Researcher: The site is a strand running into a loop, where lysines and histidines lie among isoleucines, so a binder has to satisfy charges, backbone groups and greasy side chains all at once. The target is deoxyuridine 5'-triphosphate nucleotidohydrolase from Hamiltosporidium, and the binder is an antibody Fv, numbered sequentially along each chain.

Target sequence: MTYTIKKIHHDAKVPHRQTSGSAGYDLYTCTSGKIAPETTAFIHTGILLEVPYLTLILPRSGLASKHLIDVSGEYIPPNKLQEIVVCVTNYGKEEFIYNVNDRIAQMVFTFCN

Starting design: VH: QVQLVQSGAEVKKPGSSVKVSCKASGGSIRNDLVSWVRQAPGQGLEWMGWILPIVSKTNYAQKFQGRVIITADESSNTAYMELNSLKSEDTAVYYCAKEPESDPSKKVQDPDTWLAIWGQGTMVTVSS VL: DIVLTQTPLSLPVSLGDQASISCRSSQSLENTEGESLFHWYLQKPGQSPKLLIYKVSNRFSGVPDRFSGSGSGTDFTLKISRVEAEDLGVYFCSQVDPYLRVTFGAGTKLELK

Predicted structure:
């Protein structure tokens, strides 16, 4: 079994493995936008992913500590091509601004059979 | 090789709808963008939209938003384009076209979007 | 939306001539990786369009090497080094925007003098 990443946005960026020895891969937004205080937005990565592993979408610690934003935990079932969309809630008092290819979440593969 | 075969010519009255089919053989449409392009007599090419069947995702040209519906049936390997509220200006040849078949050995598949494979076209005539 | 302007709209030639067709985009077609999703098609009388050149300069399978594409940013050119009778027809440029939406130029009719 191999994995597949299909881009469906021309500015989509392939998830990159963190160099810290973590099992996480950075997820990048393919668009720019704003999230008002106390609101939730769905941020598109512009990619479809199919892997033989259960995949978890998790927050990045830097965003939580600096901007008071939360990424809702989700999982992506194995062996099905699905679009990766990140659900982000701004708990801060200021507008959260993101730009094309900013890192907005991470994903971790689990080795569940 | 993948081949696209479209349904036959149609004559329609203004205000009605048309649904054109595009059946693929020699490969699946499941993982590839299937586009619809029309050409009025003596005119250029006009992209209407595409579908990515595996996730049922569509994208429509602004001009056709609200009037066009593009669908796919994976079991019959067929894409469909339905155009509603027809006007005489909608008289055209309607083509389906698709990007090259994805290479399953590649880990990262870029959007190819160049329309390598074209159907034969379906003439739709809208007249009272 | 992105507008493609082809020039000339009609190009009379003699067989054996060199031909050059221009296509200008209303905005840069480069994505964040520097790639341009810009393509050329030929439609012969009574036929469906056929792909000639994809991604600016890549000849599609079966396209003779007398066809060449070039350009970047907003300006793109298709050249035919020696026109043959089978090359007559209408040439369309095409672009793909970040959301994979397609636009065609108005076409250039290559015809005998």
């Amino acid at each position: 079994m191999t994995y597949t990443i299909k881009k469906i946005h021309h500015d989509a960026k392939v998830p990159h493995r963190q160099t810290s020895g973590s099992a996480g891969y950075d997820l990048y937004t393919c668009t720019s936008g704003k999230i008002a205080p106390e609101t939730t937005a769905f941020i598109h990565t512009g990619i479809l992913l199919e892997v033989p592993y259960l995949t978890l979408i998790l927050p990045r610690s830097g965003l939580a500590s600096k901007h008071l934003i939360d990424v809702s935990g989700e999982y992506i079932p194995p062996n099905k091509l699905q679009e990766i969309v990140v659900c982000v809630t701004n708990y801060g008092k200021e507008e959260f601004i993101y730009n094309v290819n900013d890192r907005i979440a991470q994903m971790v593969f689990t080795f569940c059979n | 090789q993948v081949q696209l075969v479209q349904s036959g010519a149609e004559v329609k009255k203004p205000g009605s709808s048309v649904k054109v089919s595009c059946k693929a053989s020699g490969g699946s449409i499941r993982n590839d963008l299937v586009s619809w392009v029309r050409q009025a007599p003596g005119q250029g090419l006009e992209w209407m939209g595409w579908i990515l069947p595996i996730v049922s995702k569509t994208n429509y040209a602004q001009k056709f938003q609200g009037r066009v519906i593009i669908t796919a049936d994976e079991s019959s390997n067929t894409a469909y384009m339905e155009l509603n509220s027809l006007k005489s200006e909608d008289t055209a040849v309607y083509y389906c076209a698709k990007e090259p078949e994805s290479d399953p050995s590649k880990k990262v598949q870029d959007p190819d979007t160049w329309l390598a494979i074209w159907g034969q076209g379906t003439m739709v005539t809208v007249s009272s | 939306d992105i507008v493609l302007t082809q020039t000339p709209l009609s190009l009379p030639v003699s067989l054996g001539d060199q031909a050059s067709i221009s296509c200008r985009s209303s905005q840069s077609l480069e994505n964040t990786e520097g790639e341009s999703l810009f393509h050329w098609y030929l439609q012969k009388p009574g036929q469906s369009p056929k792909l000639l050149i994809y991604k600016v300069s890549n000849r599609f399978s079966g396209v003779p090497d007398r066809f060449s594409g070039s350009g970047s940013g907003t300006d793109f050119t298709l050249k035919i080094s020696r026109v043959e009778a089978e090359d007559l027809g209408v040439y369309f440029c095409s672009q793909v925007d970040p959301y994979l939406r397609v636009t065609f130029g108005a076409g250039t009719k290559l015809e005998l003098k």

Modeller: Every structure and outcome here is computed, not measured. Each variant is compared with the parent, the best design up to that point.

Researcher: Heavy-chain V108, in CDR-H3, rests against the target's I5 and V14. What does V108→W do?

Modeller: Predicted affinity falls. The variant has no reliable pose, so its contacts cannot be described. An indole is probably too large for the space that valine fills.

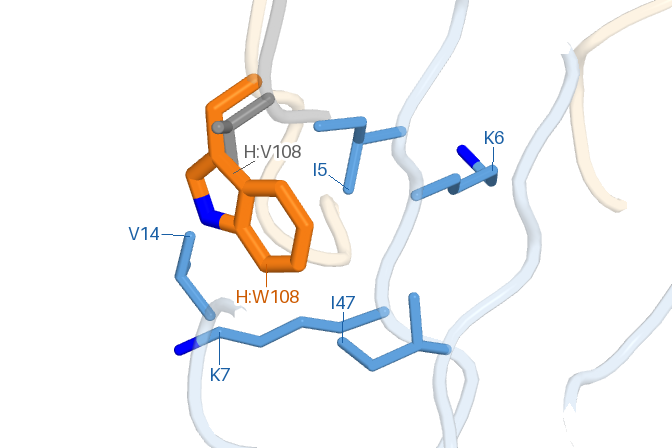
Heavy-chain V108→W near target I5, K6, K7, V14 and I47, with the old side chain gray, the new one orange and target residues blue. These views use one predicted model apiece and draw its polar contacts as dashes; only those that persist from model to model count as bonds in the text.

Researcher: In CDR-L1, light-chain N31 lies against the target's H10 and hydrogen-bonds to its backbone. And N31→H?

Modeller: Predicted binding is unchanged. Histidine also touches H10 and hydrogen-bonds to it. Light-chain T32 loses its contacts with target D11, while heavy-chain V55 reaches target L48 and L81, so gains and losses may cancel. Asparagine stays.

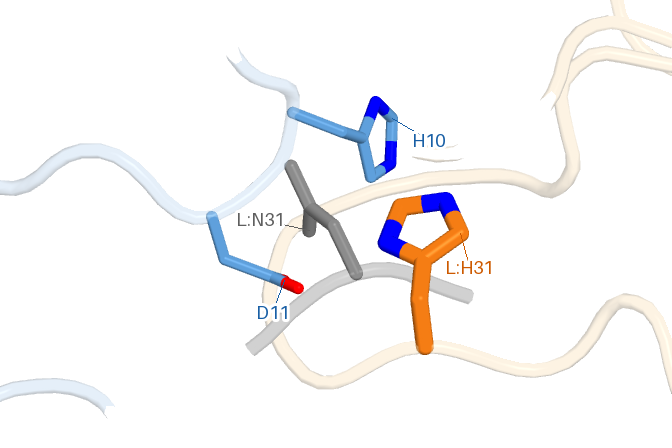
Light-chain N31→H beside target H10 and D11.

Researcher: What about heavy-chain P111→I? This CDR-H3 proline leans on the target's K7.

Modeller: It makes no real difference to predicted affinity. Isoleucine only grazes target K7 and I8. At target K6, a hydrogen bond from heavy-chain Q109 appears and a salt bridge from heavy-chain E99 disappears. The proline's contact seems dispensable, but the parent keeps it.

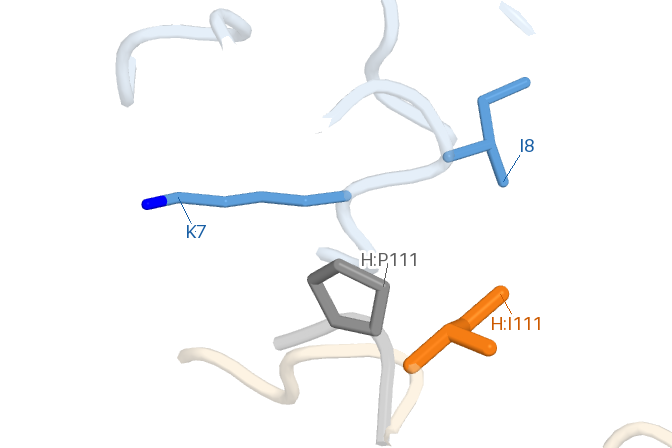
Heavy-chain P111→I with target K7 and I8.

Researcher: Its neighbour, heavy-chain D110, forms a salt bridge with target K7. How does D110→E fare?

Modeller: Predicted affinity rises, and this variant becomes the parent. Glutamate keeps the salt bridge and also packs against K7, so the extra methylene probably lets it lie along the lysine while pairing charges. Heavy-chain V55 gains contact with target L48, and the bridge from heavy-chain E99 to target K6 is lost.

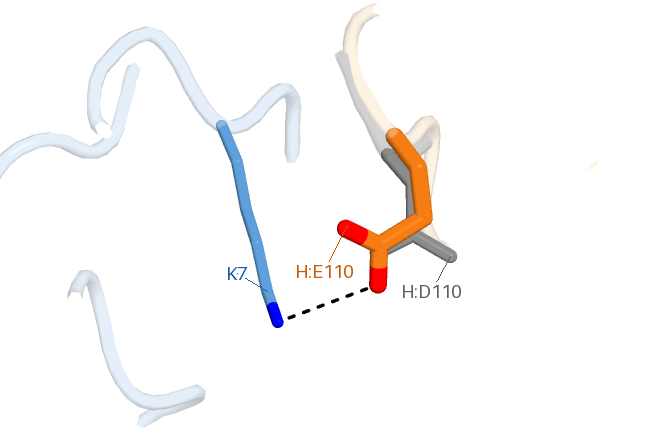
Heavy-chain D110→E next to target K7.

Researcher: Heavy-chain L52, in CDR-H2, sits against the target's K6. What happens with L52→I?

Modeller: Predicted binding is reduced. Isoleucine touches target I8 instead of K6, and the return of the heavy-chain E99 salt bridge does not compensate. Branching closer to the backbone may leave it less able to cover the lysine's hydrocarbon stem.

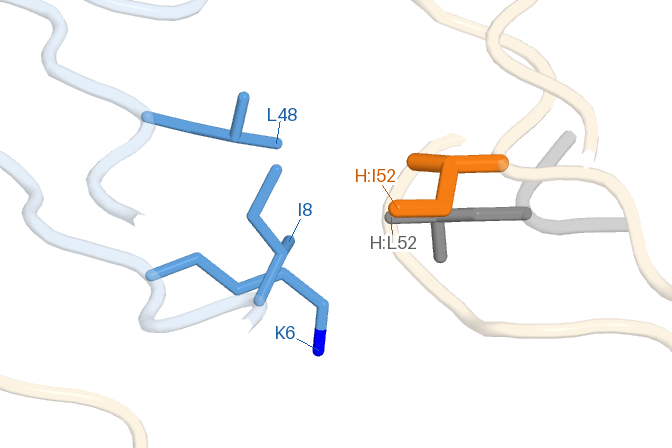
Heavy-chain L52→I among target K6, I8 and L48.

Researcher: Heavy-chain E110 both packs against target K7 and pairs with its charge. What of E110→R?

Modeller: Predicted affinity falls. Arginine puts a positive charge close to the lysine, presumably turning attraction into repulsion. Glutamate remains.

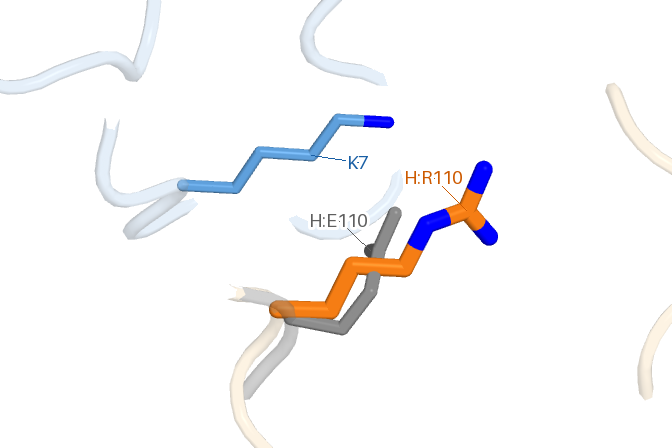
Heavy-chain E110→R facing target K7.

Researcher: In CDR-L3, light-chain P98 touches the target's H9 and shares a backbone hydrogen bond with H10. What does P98→Y give?

Modeller: The result is reduced predicted binding. Tyrosine keeps the backbone bond and contacts both histidines, while heavy-chain V55 loses target L48. The local contacts do not explain the drop, though a bulky ring might disturb how the loop settles.

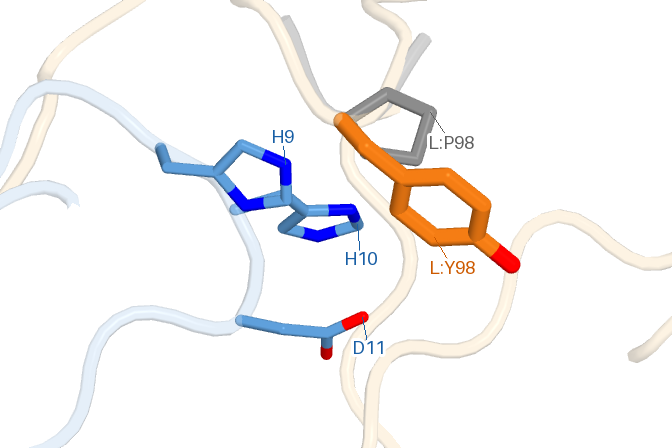
Light-chain P98→Y alongside target H9, H10 and D11.

Researcher: Heavy-chain Q109, in CDR-H3, pairs its backbone with target I5 and K7 and lies against K6. How about Q109→D?

Modeller: Predicted affinity falls, even though aspartate retains those contacts and adds a salt bridge to K6. One possible reason is that aspartate is poorly suited to strand-like backbone. A carboxylate is also costly to strip of water, so a new charge pair need not pay for itself.

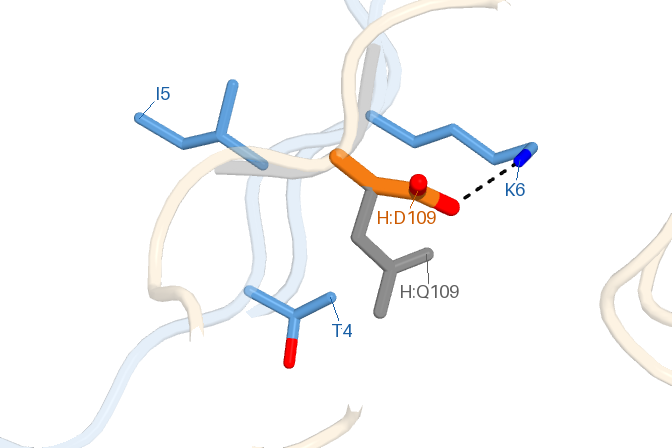
Heavy-chain Q109→D by target T4, I5 and K6.

Researcher: Back at light-chain P98, with its contact to target H9 and backbone bond to H10, what does P98→G do?

Modeller: Predicted binding is improved, and glycine passes into the parent. The original backbone bond survives, and the glycine backbone makes further hydrogen bonds to H9 and H10. Bonds from light-chain T32 to target D11 and from light-chain D97 to H10 are lost. Glycine has the amide hydrogen that proline lacks and none of tyrosine's bulk, which probably lets the main chain approach the histidines.

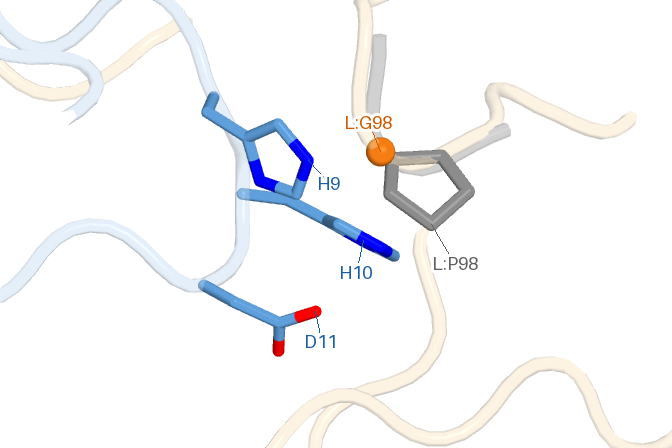
Light-chain P98→G with target H9, H10 and D11.

Researcher: Heavy-chain W114, in CDR-H3, has no lasting contact with the target. And W114→Y?

Modeller: Predicted affinity holds about level. Tyrosine does not engage the target either, and one aromatic ring apparently serves as well as the other. Tryptophan is retained.

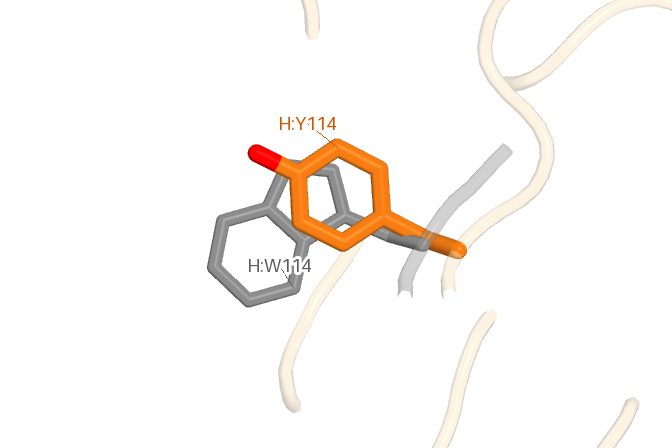
Heavy-chain W114→Y, with no target residue near enough to draw.

Researcher: What about heavy-chain Q109→Y, where the glutamine lies on target K6 between its backbone bonds to I5 and K7?

Modeller: Predicted binding is reduced. Tyrosine preserves those contacts and adds target T4, so no missing contact accounts for it. With aspartate also behind, the position may prefer a long, flexible, neutral side chain.

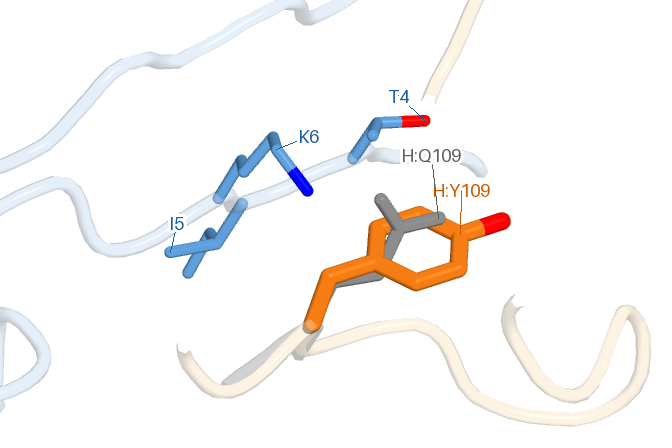
Heavy-chain Q109→Y near target T4, I5 and K6.

Researcher: Heavy-chain V55, in CDR-H2, touches the target's L48 and L81. How does V55→Y turn out?

Modeller: Predicted affinity falls. Tyrosine still touches both leucines, extends to target Q82 and E83, and hydrogen-bonds to the E83 backbone. These contacts offer no explanation, although fitting the ring could cost something elsewhere.

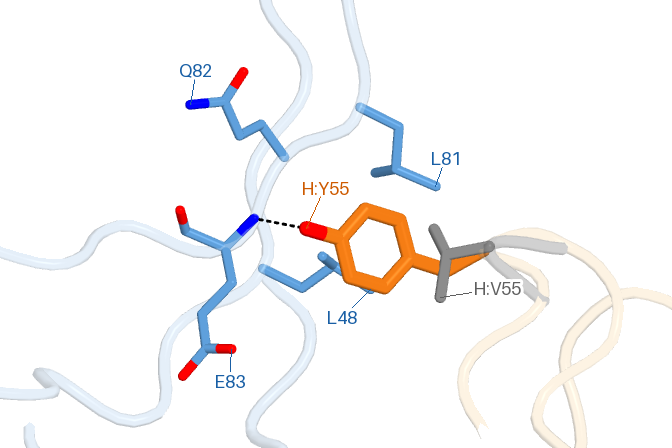
Heavy-chain V55→Y with target L48, L81, Q82 and E83.

Researcher: Next door, heavy-chain I54 packs against target L81. What follows from I54→D?

Modeller: Predicted binding is reduced. Aspartate hardly reaches L81. The likely cost is giving up a hydrophobic contact and placing a charge beside a leucine.

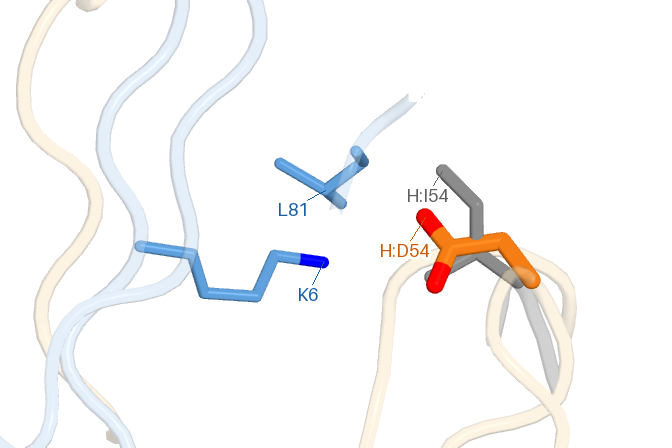
Heavy-chain I54→D near target K6 and L81.

Researcher: Light-chain R101, in CDR-L3, makes no steady contact with the target. What about R101→S?

Modeller: Predicted affinity rises, and the substitution is kept. Serine makes no steady contact either, but other light-chain residues gain: T32 touches target N101, E33 forms a salt bridge with K7, and D97 packs against H10. Heavy-chain V55 loses target L48, and light-chain G98 loses its bond to H9. The effect looks indirect; removing a large cation may let the light-chain loops settle against this lysine-bearing site.

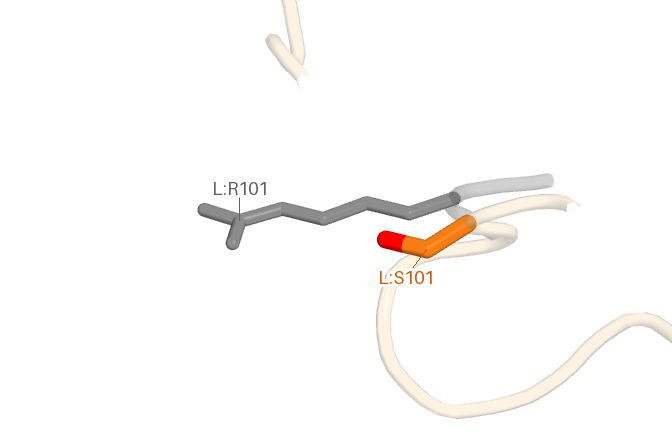
Light-chain R101→S, with no target residue close enough to be shown.

Researcher: Which design comes out best overall?

Modeller: The one carrying heavy-chain D110→E and light-chain P98→G/R101→S. Its predicted binding is greatly improved over the start, though confidence in the modelled interface is only moderate.

Final design: VH: QVQLVQSGAEVKKPGSSVKVSCKASGGSIRNDLVSWVRQAPGQGLEWMGWILPIVSKTNYAQKFQGRVIITADESSNTAYMELNSLKSEDTAVYYCAKEPESDPSKKVQEPDTWLAIWGQGTMVTVSS VL: DIVLTQTPLSLPVSLGDQASISCRSSQSLENTEGESLFHWYLQKPGQSPKLLIYKVSNRFSGVPDRFSGSGSGTDFTLKISRVEAEDLGVYFCSQVDGYLSVTFGAGTKLELK

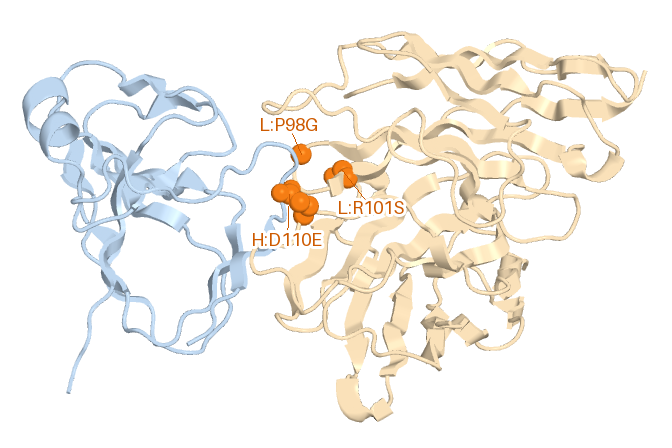
The whole final complex, with the target pale blue, the binder pale orange and side chains that differ from the start as orange spheres.

Researcher: So what does this target want from a binder?

Modeller: The predictions favor heavy-chain 107 to 109 pairing backbone with target I5 and K7, with a compact valine at 108 and glutamine at 109. Target K7 is best met by glutamate at heavy-chain 110, joined by light-chain E33. Heavy-chain leucine 52 suits target K6, and aliphatic side chains at 54 and 55 suit L81. In the light chain, glycine at 98 offers backbone to target H10, N31, T32, Y99 and L100 cover the surrounding surface, and serine is preferred to arginine at 101.

The predictions disfavor positive charge facing K7, an acid at heavy-chain 54 or 109, and large aromatics at heavy-chain 55, 108 and 109 or light-chain 98, even where they add contacts.